Interviewer: The target is a DUF4352 domain-containing protein from Myxococcota.

Target sequence: MGFFKDLKNKVTGGAATVHVQVPSARRGQAVAVNVQATAKANGKVNAVYLLVRGTETCEVKDNDHQDAKMKDEKVRGRKISFENRITIAGAQEIKEGQTYNWEGVLELPSNVNPSFNGTMIDHEWELQAGLDMAGNDPDSGWQTFQVS

Starting antibody Fv, with heavy (H:) and light (L:) chains each numbered sequentially: VH: QVQLQQSDAELVKPGASVKISCKASGYTFTFRGMHWAKQKPEQGLEWIGYIRPWDGKTKYNEKFKGKATLTADKSSSTAYMQLNSLTSEDSAVYFCKRKGQKHWGQGTTLTVSS VL: DIQMTQSPASLSVSVGETVTITCRASENIDDALAWYQQKQGKSPQLLVYAADKLADGVPSRFSGSGSGTQYSLKINSLQSEDFGSYYCQHSFTTVTTFGGGTRLEIK

Structure prediction before any mutation:
């Protein structure tokens, strides 16, 4: 019992495995986001949450002709264009071996940039679900999704 | 790489207030909570409290209620701790620490000169 | 609140010896226990998390063990760079506490 419990804690850094399922989203419209967790230990969850971010990346050529080296030099930039944390469920307890499901609502502002892949600029959207617990939070990791 | 950069050491008079800052980089500031701890010379670490930067909610060690006030500024990715009504007992090194177990600020030394 | 009792408060030992530091929690903390090393003038550095898991880059001469309310940090074959202070901390609840610390001095 204790041996396998210790191994579970190593794998997740916490008390659960977490998965998230998000459909494509449209700016200014609500979309359902489904979160599932399987408890690997008993624990208190203070909240279930979503993390949402948009990331803009660019790649341009350096046009400084006084650079004696060369033409294939590239300049890259990266910036977080949007970030938000959304609580989708409140405090509750979880019990080892049980599976829990929550539905959250994601509504992105109408004035953010959509997902797109341009010649010089890409814009990507990512979402992560997590359980707010003492110590480390179990989470789903980042998942890319489309925003139009 | 996660980095927590705290404000410089402070020398202050008894009865004053001080505000210590903790600027976060290498992660999204509003995605994780922030702890604060106190360490007096020749004494161990004491937990002061916790703030959630996404909504500003706090939880305090009872010993520090009224002494410490935790705030967070999303736009600058900076957590703050204000200490009021300073006495020589408040002379210590103060740390911020991101929720989890690994990431600490470098510490801010506060000296309250009587 | 959960109280952490750490012992011993200090140790004076020689290079090459084996050291054990203990922490006792006032109630079950279910392996939610970390060990930190702190050098003078520096912030604490994580050694062990989840009671027995070694943090990245920590030498294998360090090990953690225990369960329930009783936890230990062991340092085998002590090296001169191991002197300093050691702290345990529980993360079982948001209100967290540290052990009182152990100062490890090289004889």

Designer: Every structure and outcome here is a computed prediction, and none rests on a binding measurement.

Interviewer: The first design combines H:K99->R and L:D30->S. What do the original residues touch?

Designer: H:K99, in CDR-H3, forms salt bridges with target D132 and D137 and hydrogen-bonds to the backbone of target M133. L:D30, in CDR-L1, grazes target N42. The design ranks worse than the start, which remains our template, the best design so far. No reliable pose emerges. Arginine keeps the charge, but its broader tip may fit poorly between the aspartates, though either substitution could be responsible.

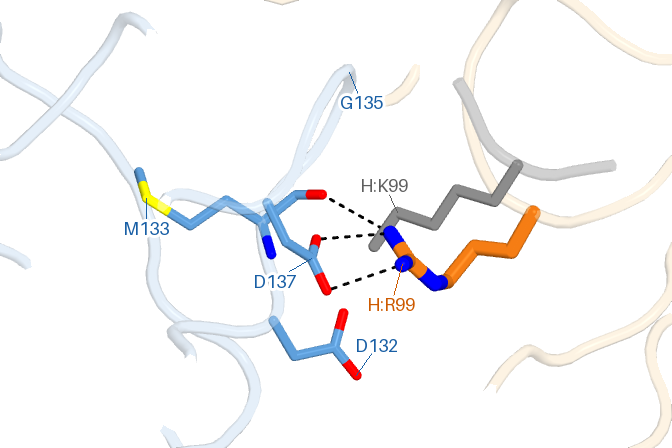
H:K99->R near target D132, M133 and D137, with the old side chain gray, the new one orange and target residues blue. Each close-up shows one of several predicted models, with close polar atoms joined by dashes; the text follows the consensus of the predictions, so the two can differ.

Interviewer: What about L:S91->A with L:T94->Q?

Designer: Both sit in CDR-L3. L:S91 shares a backbone hydrogen bond with target G135, and L:T94 brushes target N46 and A134. This pair ranks worse and is dropped. Its placement is uncertain, and the contacts don't explain why, since alanine could make the same backbone bond.

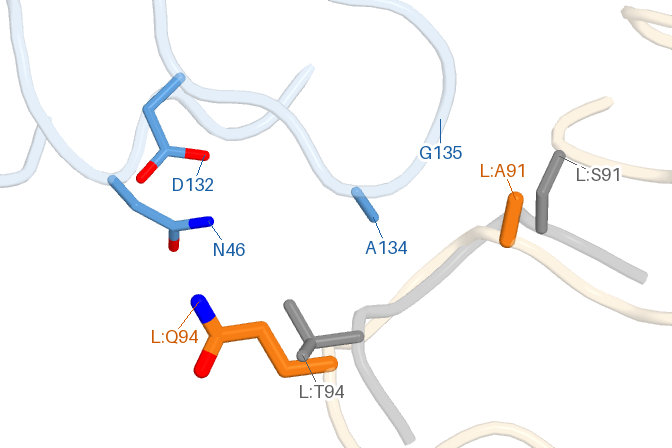
L:S91->A and L:T94->Q beside target N46, A134 and G135.

Interviewer: And H:F31->L with L:S91->G?

Designer: H:F31, in CDR-H1, rests against target L51, E83 and W142, and its backbone bonds to target R85. L:S91 has that link to target G135. The result ranks worse, with no dependable binding mode. Leucine may not replace the ring's broad surface, or glycine may loosen CDR-L3.

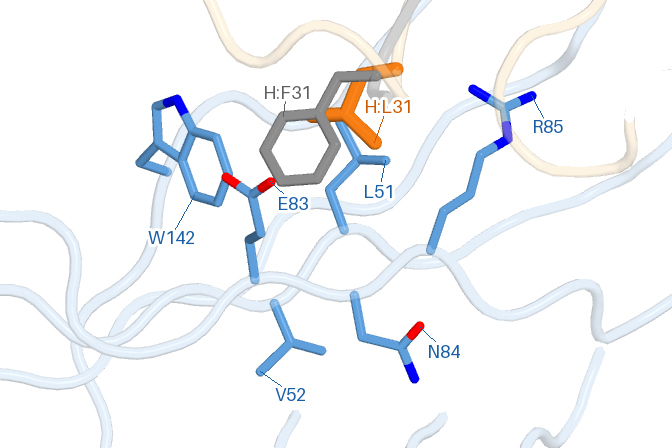
H:F31->L, overlaid on the template's pose, among target L51, E83, R85 and W142.

Interviewer: How do H:R32->L and L:K53->D fare?

Designer: H:R32, in CDR-H1, pairs with target D139 but also lies near the like-charged target R85. L:K53, in CDR-L2, has no stable partner. Together the substitutions rank worse, so the template stands. The complex is poorly defined. Losing the salt bridge plausibly costs more than relieving the repulsion gains.

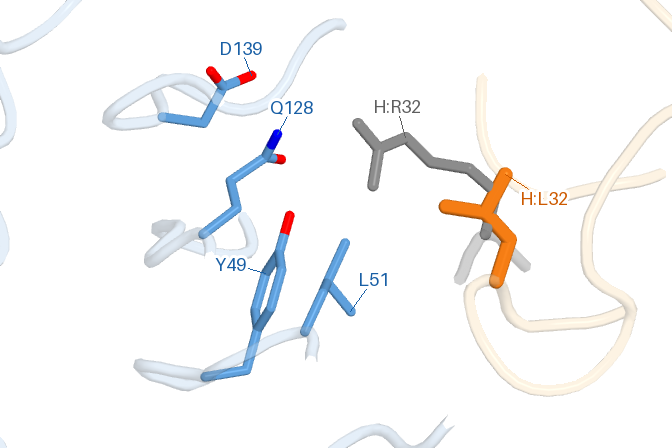
H:R32->L near target Y49, L51, Q128 and D139.

Interviewer: What happens with H:G100->Q alone?

Designer: This CDR-H3 glycine only skims target G135 and N136. Glutamine ranks better and enters the template. It packs against target N136 and D137, and hydrogen-bonds to target N136 through its own backbone, to the backbone of target D137, and to target D139. The pose shifts, and H:R32 no longer crowds target R85. The gain belongs to this substitution, probably because a neutral amide can reach and bond with the acidic loop.

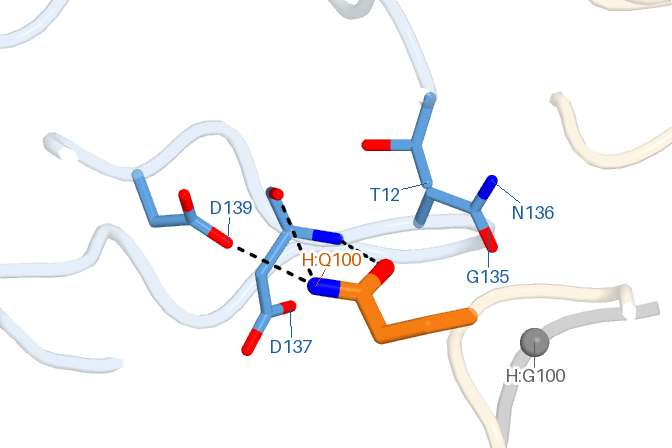
H:G100->Q beside target N136, D137 and D139.

Interviewer: What about H:T28->D, H:T30->D and H:F31->I, all in CDR-H1?

Designer: H:T28 packs against target E83 and hydrogen-bonds to it, while H:T30 grazes target R85. H:F31 keeps its earlier partners and now also meets target N84. This design ranks far worse and is discarded. It has no trustworthy pose. Added negative charge near target E83 may be repelled, and isoleucine may fill the ring's place badly.

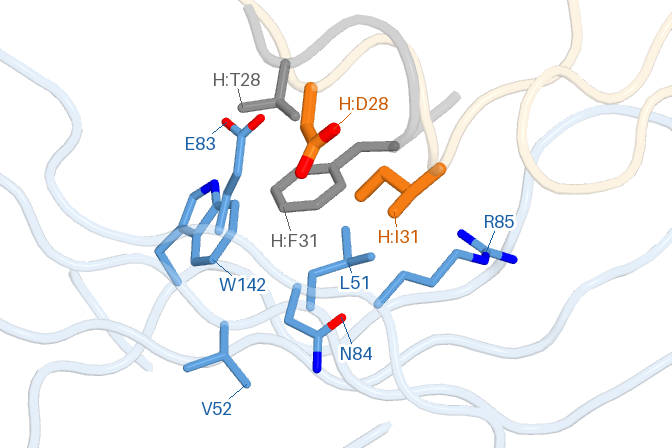
H:T28->D and H:F31->I, overlaid on the template's pose, near target L51, E83, R85 and W142.

Interviewer: Take H:R52->K, L:Y49->L and L:K53->E. Where do they start from?

Designer: H:R52, in CDR-H2, has a salt bridge to target D132. The framework residue L:Y49 lies against target V11 and G13, and L:K53 still lacks a partner. The combination ranks better, and all three carry forward. Yet H:K52 holds no steady contact, L:L49 only brushes target V11, T12, G13 and N136, and L:E53 just reaches target V11 and T12. These contacts don't account for the gain.

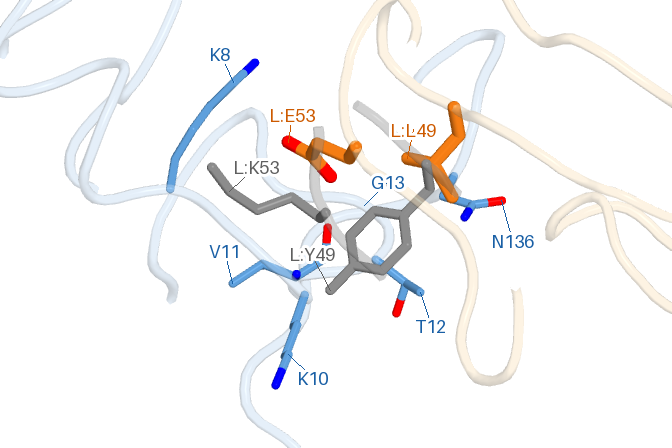
L:Y49->L and L:K53->E near target V11, T12, G13 and N136.

Interviewer: And H:F31->A, H:Q100->H and L:L49->V?

Designer: H:F31 covers the patch around target L51 and W142. H:Q100 lies against target N136 and bonds to the backbone of target D137, while L:L49 has only those light touches. The variant ranks far worse, leaving the template unchanged. It cannot be placed with confidence. Alanine strips away the ring and histidine may not reproduce glutamine's bonding, but the effects can't be separated.

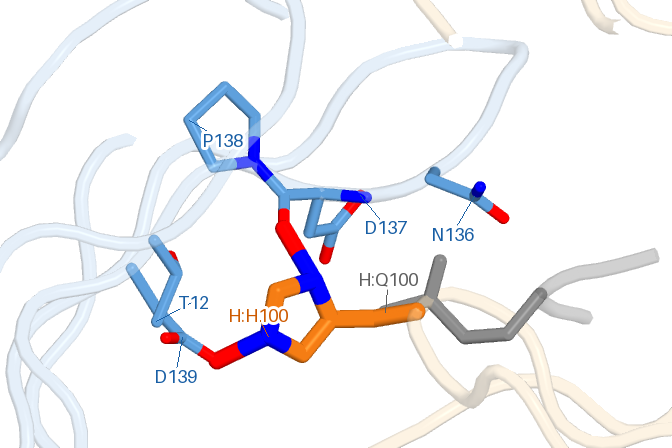
H:Q100->H beside target N136, D137 and D139.

Interviewer: What does H:K99->R do alongside L:D52->E?

Designer: H:K99 still engages target D132, D137 and the M133 backbone. L:D52, in CDR-L2, is at the fringe of target K5. Although both charges are preserved, the design ranks far worse and is set aside. Again the pose is unresolved. Arginine has now fared poorly with different partners, suggesting that this site prefers lysine's compact tip.

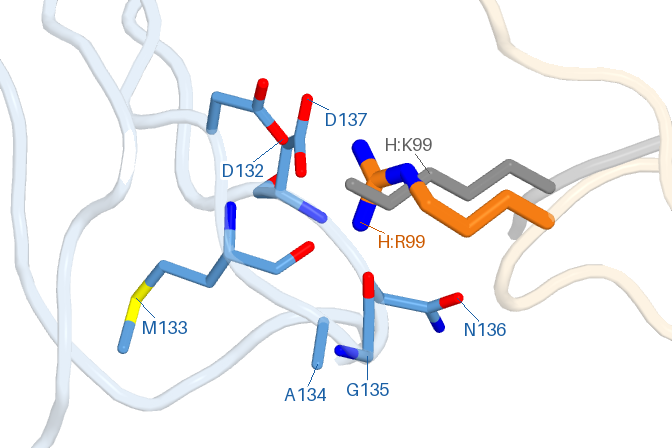
H:K99->R, overlaid on the template's pose, near target D132, M133 and D137.

Interviewer: How about L:D30->S with L:A50->F?

Designer: L:D30 grazes target N42, and L:A50, in CDR-L2, touches nothing consistently. This one ranks better and becomes the template. L:F50 settles against target G14, A15 and A41, while L:S30 skims target A41 and N42. The pose shifts, and L:E53 gains a hydrogen bond to the backbone of target G14. The ring is the likelier contributor, since small target residues leave a surface it can cover. Serine's presence here also adds to the suspicion that arginine hurt the first design.

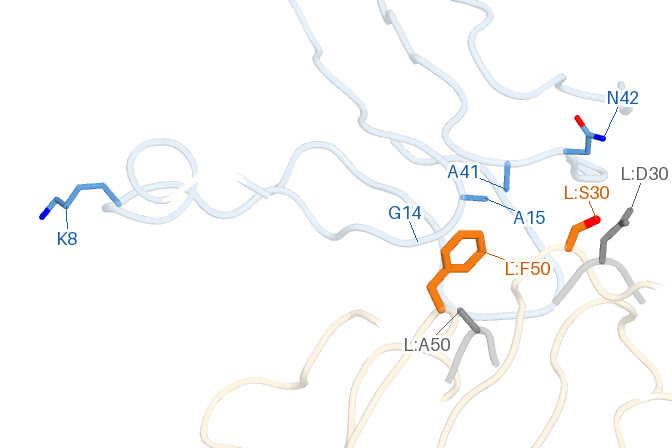
L:A50->F and L:D30->S near target G14, A15, A41 and N42.

Interviewer: And H:Q101->N with L:T96->W?

Designer: H:Q101, in CDR-H3, bonds through its backbone to target N136. L:T96, in CDR-L3, has no lasting contact. The pair ranks better, so both are kept. H:N101 preserves the backbone bond, and L:W96 adds a hydrogen bond to the backbone of target A134. Tryptophan's longer reach and ring NH may explain the gain, though it isn't tested alone.

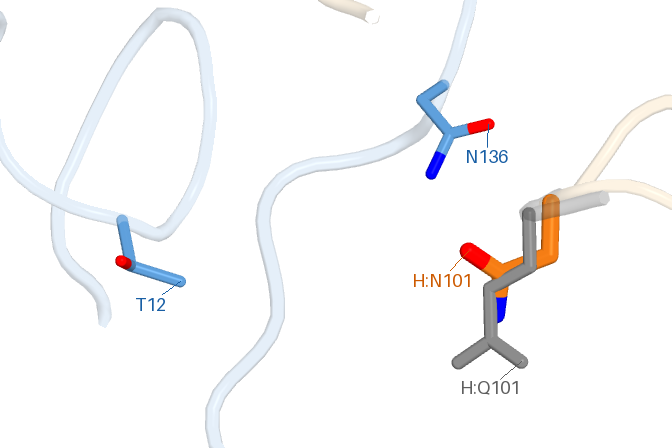
H:Q101->N beside target T12 and N136.

Interviewer: What comes of H:R32->Y and H:Q100->D?

Designer: H:R32 now hydrogen-bonds to target Y49 and Q128 and forms salt bridges with target D137 and D139. H:Q100 packs on target N136 and D137 and bonds to the D137 backbone and D139. Replacing them ranks worse, and the template keeps both. H:Y32 finds no steady partner, H:D100 merely grazes target N136, and H:N101 loses its backbone bond. Removing a positive charge while adding a negative one probably suits this acidic loop badly.

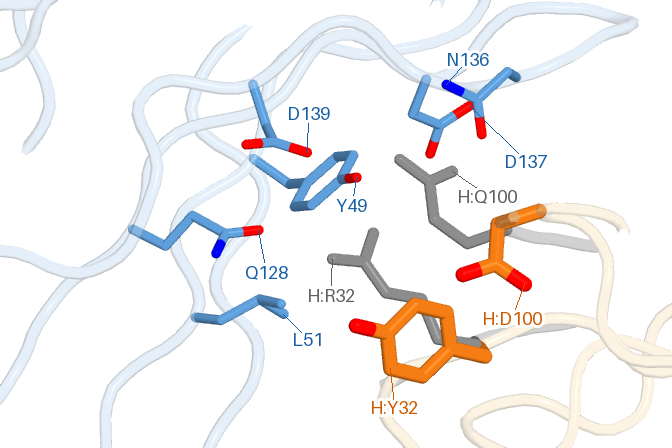
H:R32->Y and H:Q100->D near target Y49, Q128, D137 and D139.

Interviewer: What about H:T28->I with H:N101->Y?

Designer: H:T28 both packs and hydrogen-bonds with target E83, and H:N101 has its backbone bond to target N136. The design ranks better and takes over as the template. H:I28 lies against target R53, I80 and E83, while H:T30 picks up a hydrogen bond to E83. H:Y101 retains the backbone bond, and L:E53 now packs on target G13. Isoleucine's wider nonpolar contact is a plausible reason, although tyrosine may contribute.

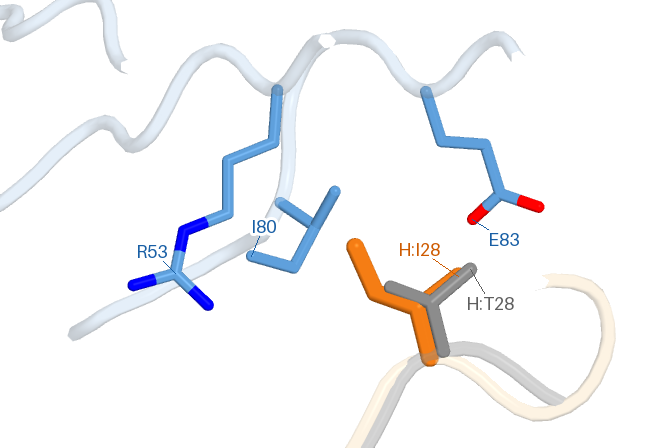
H:T28->I against target R53, I80 and E83.

Interviewer: And H:F31->I, L:S30->L and L:T94->S?

Designer: H:F31 still packs against target L51, E83, N84 and W142, with its backbone bonded to target R85. L:S30 brushes target A41 and N42, and L:T94 now rests on target A134. These substitutions rank far worse and are not kept. No convincing pose is found. Every design lacking the H:F31 ring has lost ground, which points to its importance, though each carries other changes.

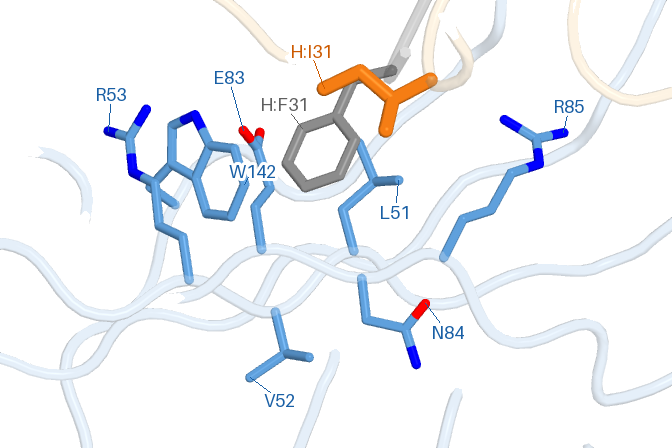
H:F31->I among target L51, E83, N84, R85 and W142.

Interviewer: Which design is best overall?

Designer: The template from the H:T28->I and H:N101->Y step. It also carries H:R52->K, H:G100->Q, L:D30->S, L:Y49->L, L:A50->F, L:K53->E and L:T96->W. It ranks far better than the start, with a confidently predicted interface in which H:K52 pairs with target D132 and L:E53 with target K40.

Its sequence is: VH: QVQLQQSDAELVKPGASVKISCKASGYIFTFRGMHWAKQKPEQGLEWIGYIKPWDGKTKYNEKFKGKATLTADKSSSTAYMQLNSLTSEDSAVYFCKRKQYKHWGQGTTLTVSS VL: DIQMTQSPASLSVSVGETVTITCRASENISDALAWYQQKQGKSPQLLVLFADELADGVPSRFSGSGSGTQYSLKINSLQSEDFGSYYCQHSFTTVWTFGGGTRLEIK

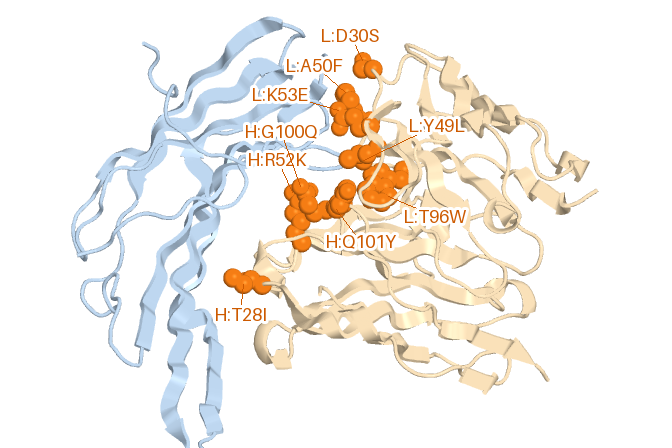
The whole final complex, with the target pale blue, the binder pale orange and side chains that differ from the start as orange spheres.

Interviewer: What does this target want from a binder?

Designer: Along the target's acidic stretch from D132 to D139, the predictions favor positive charge and hydrogen-bond donors: lysine at H:99, arginine at H:32 and glutamine at H:100, the only substitution tested alone. H:101 and L:91 bond to this stretch through their backbones, with H:101 accepting varied side chains, and tryptophan at L:96 reaches the backbone of target A134.

On the target's strands, they favor phenylalanine at H:31 over L51 and W142, and isoleucine at H:28 beside I80. Phenylalanine at L:50 suits the small target residues G14, A15 and A41.

They disfavor smaller, nonaromatic residues at H:31, arginine at H:99, loss of the charge at H:32, and aspartates facing target E83 or the acidic loop. Those cautions are all inferred from combined substitutions.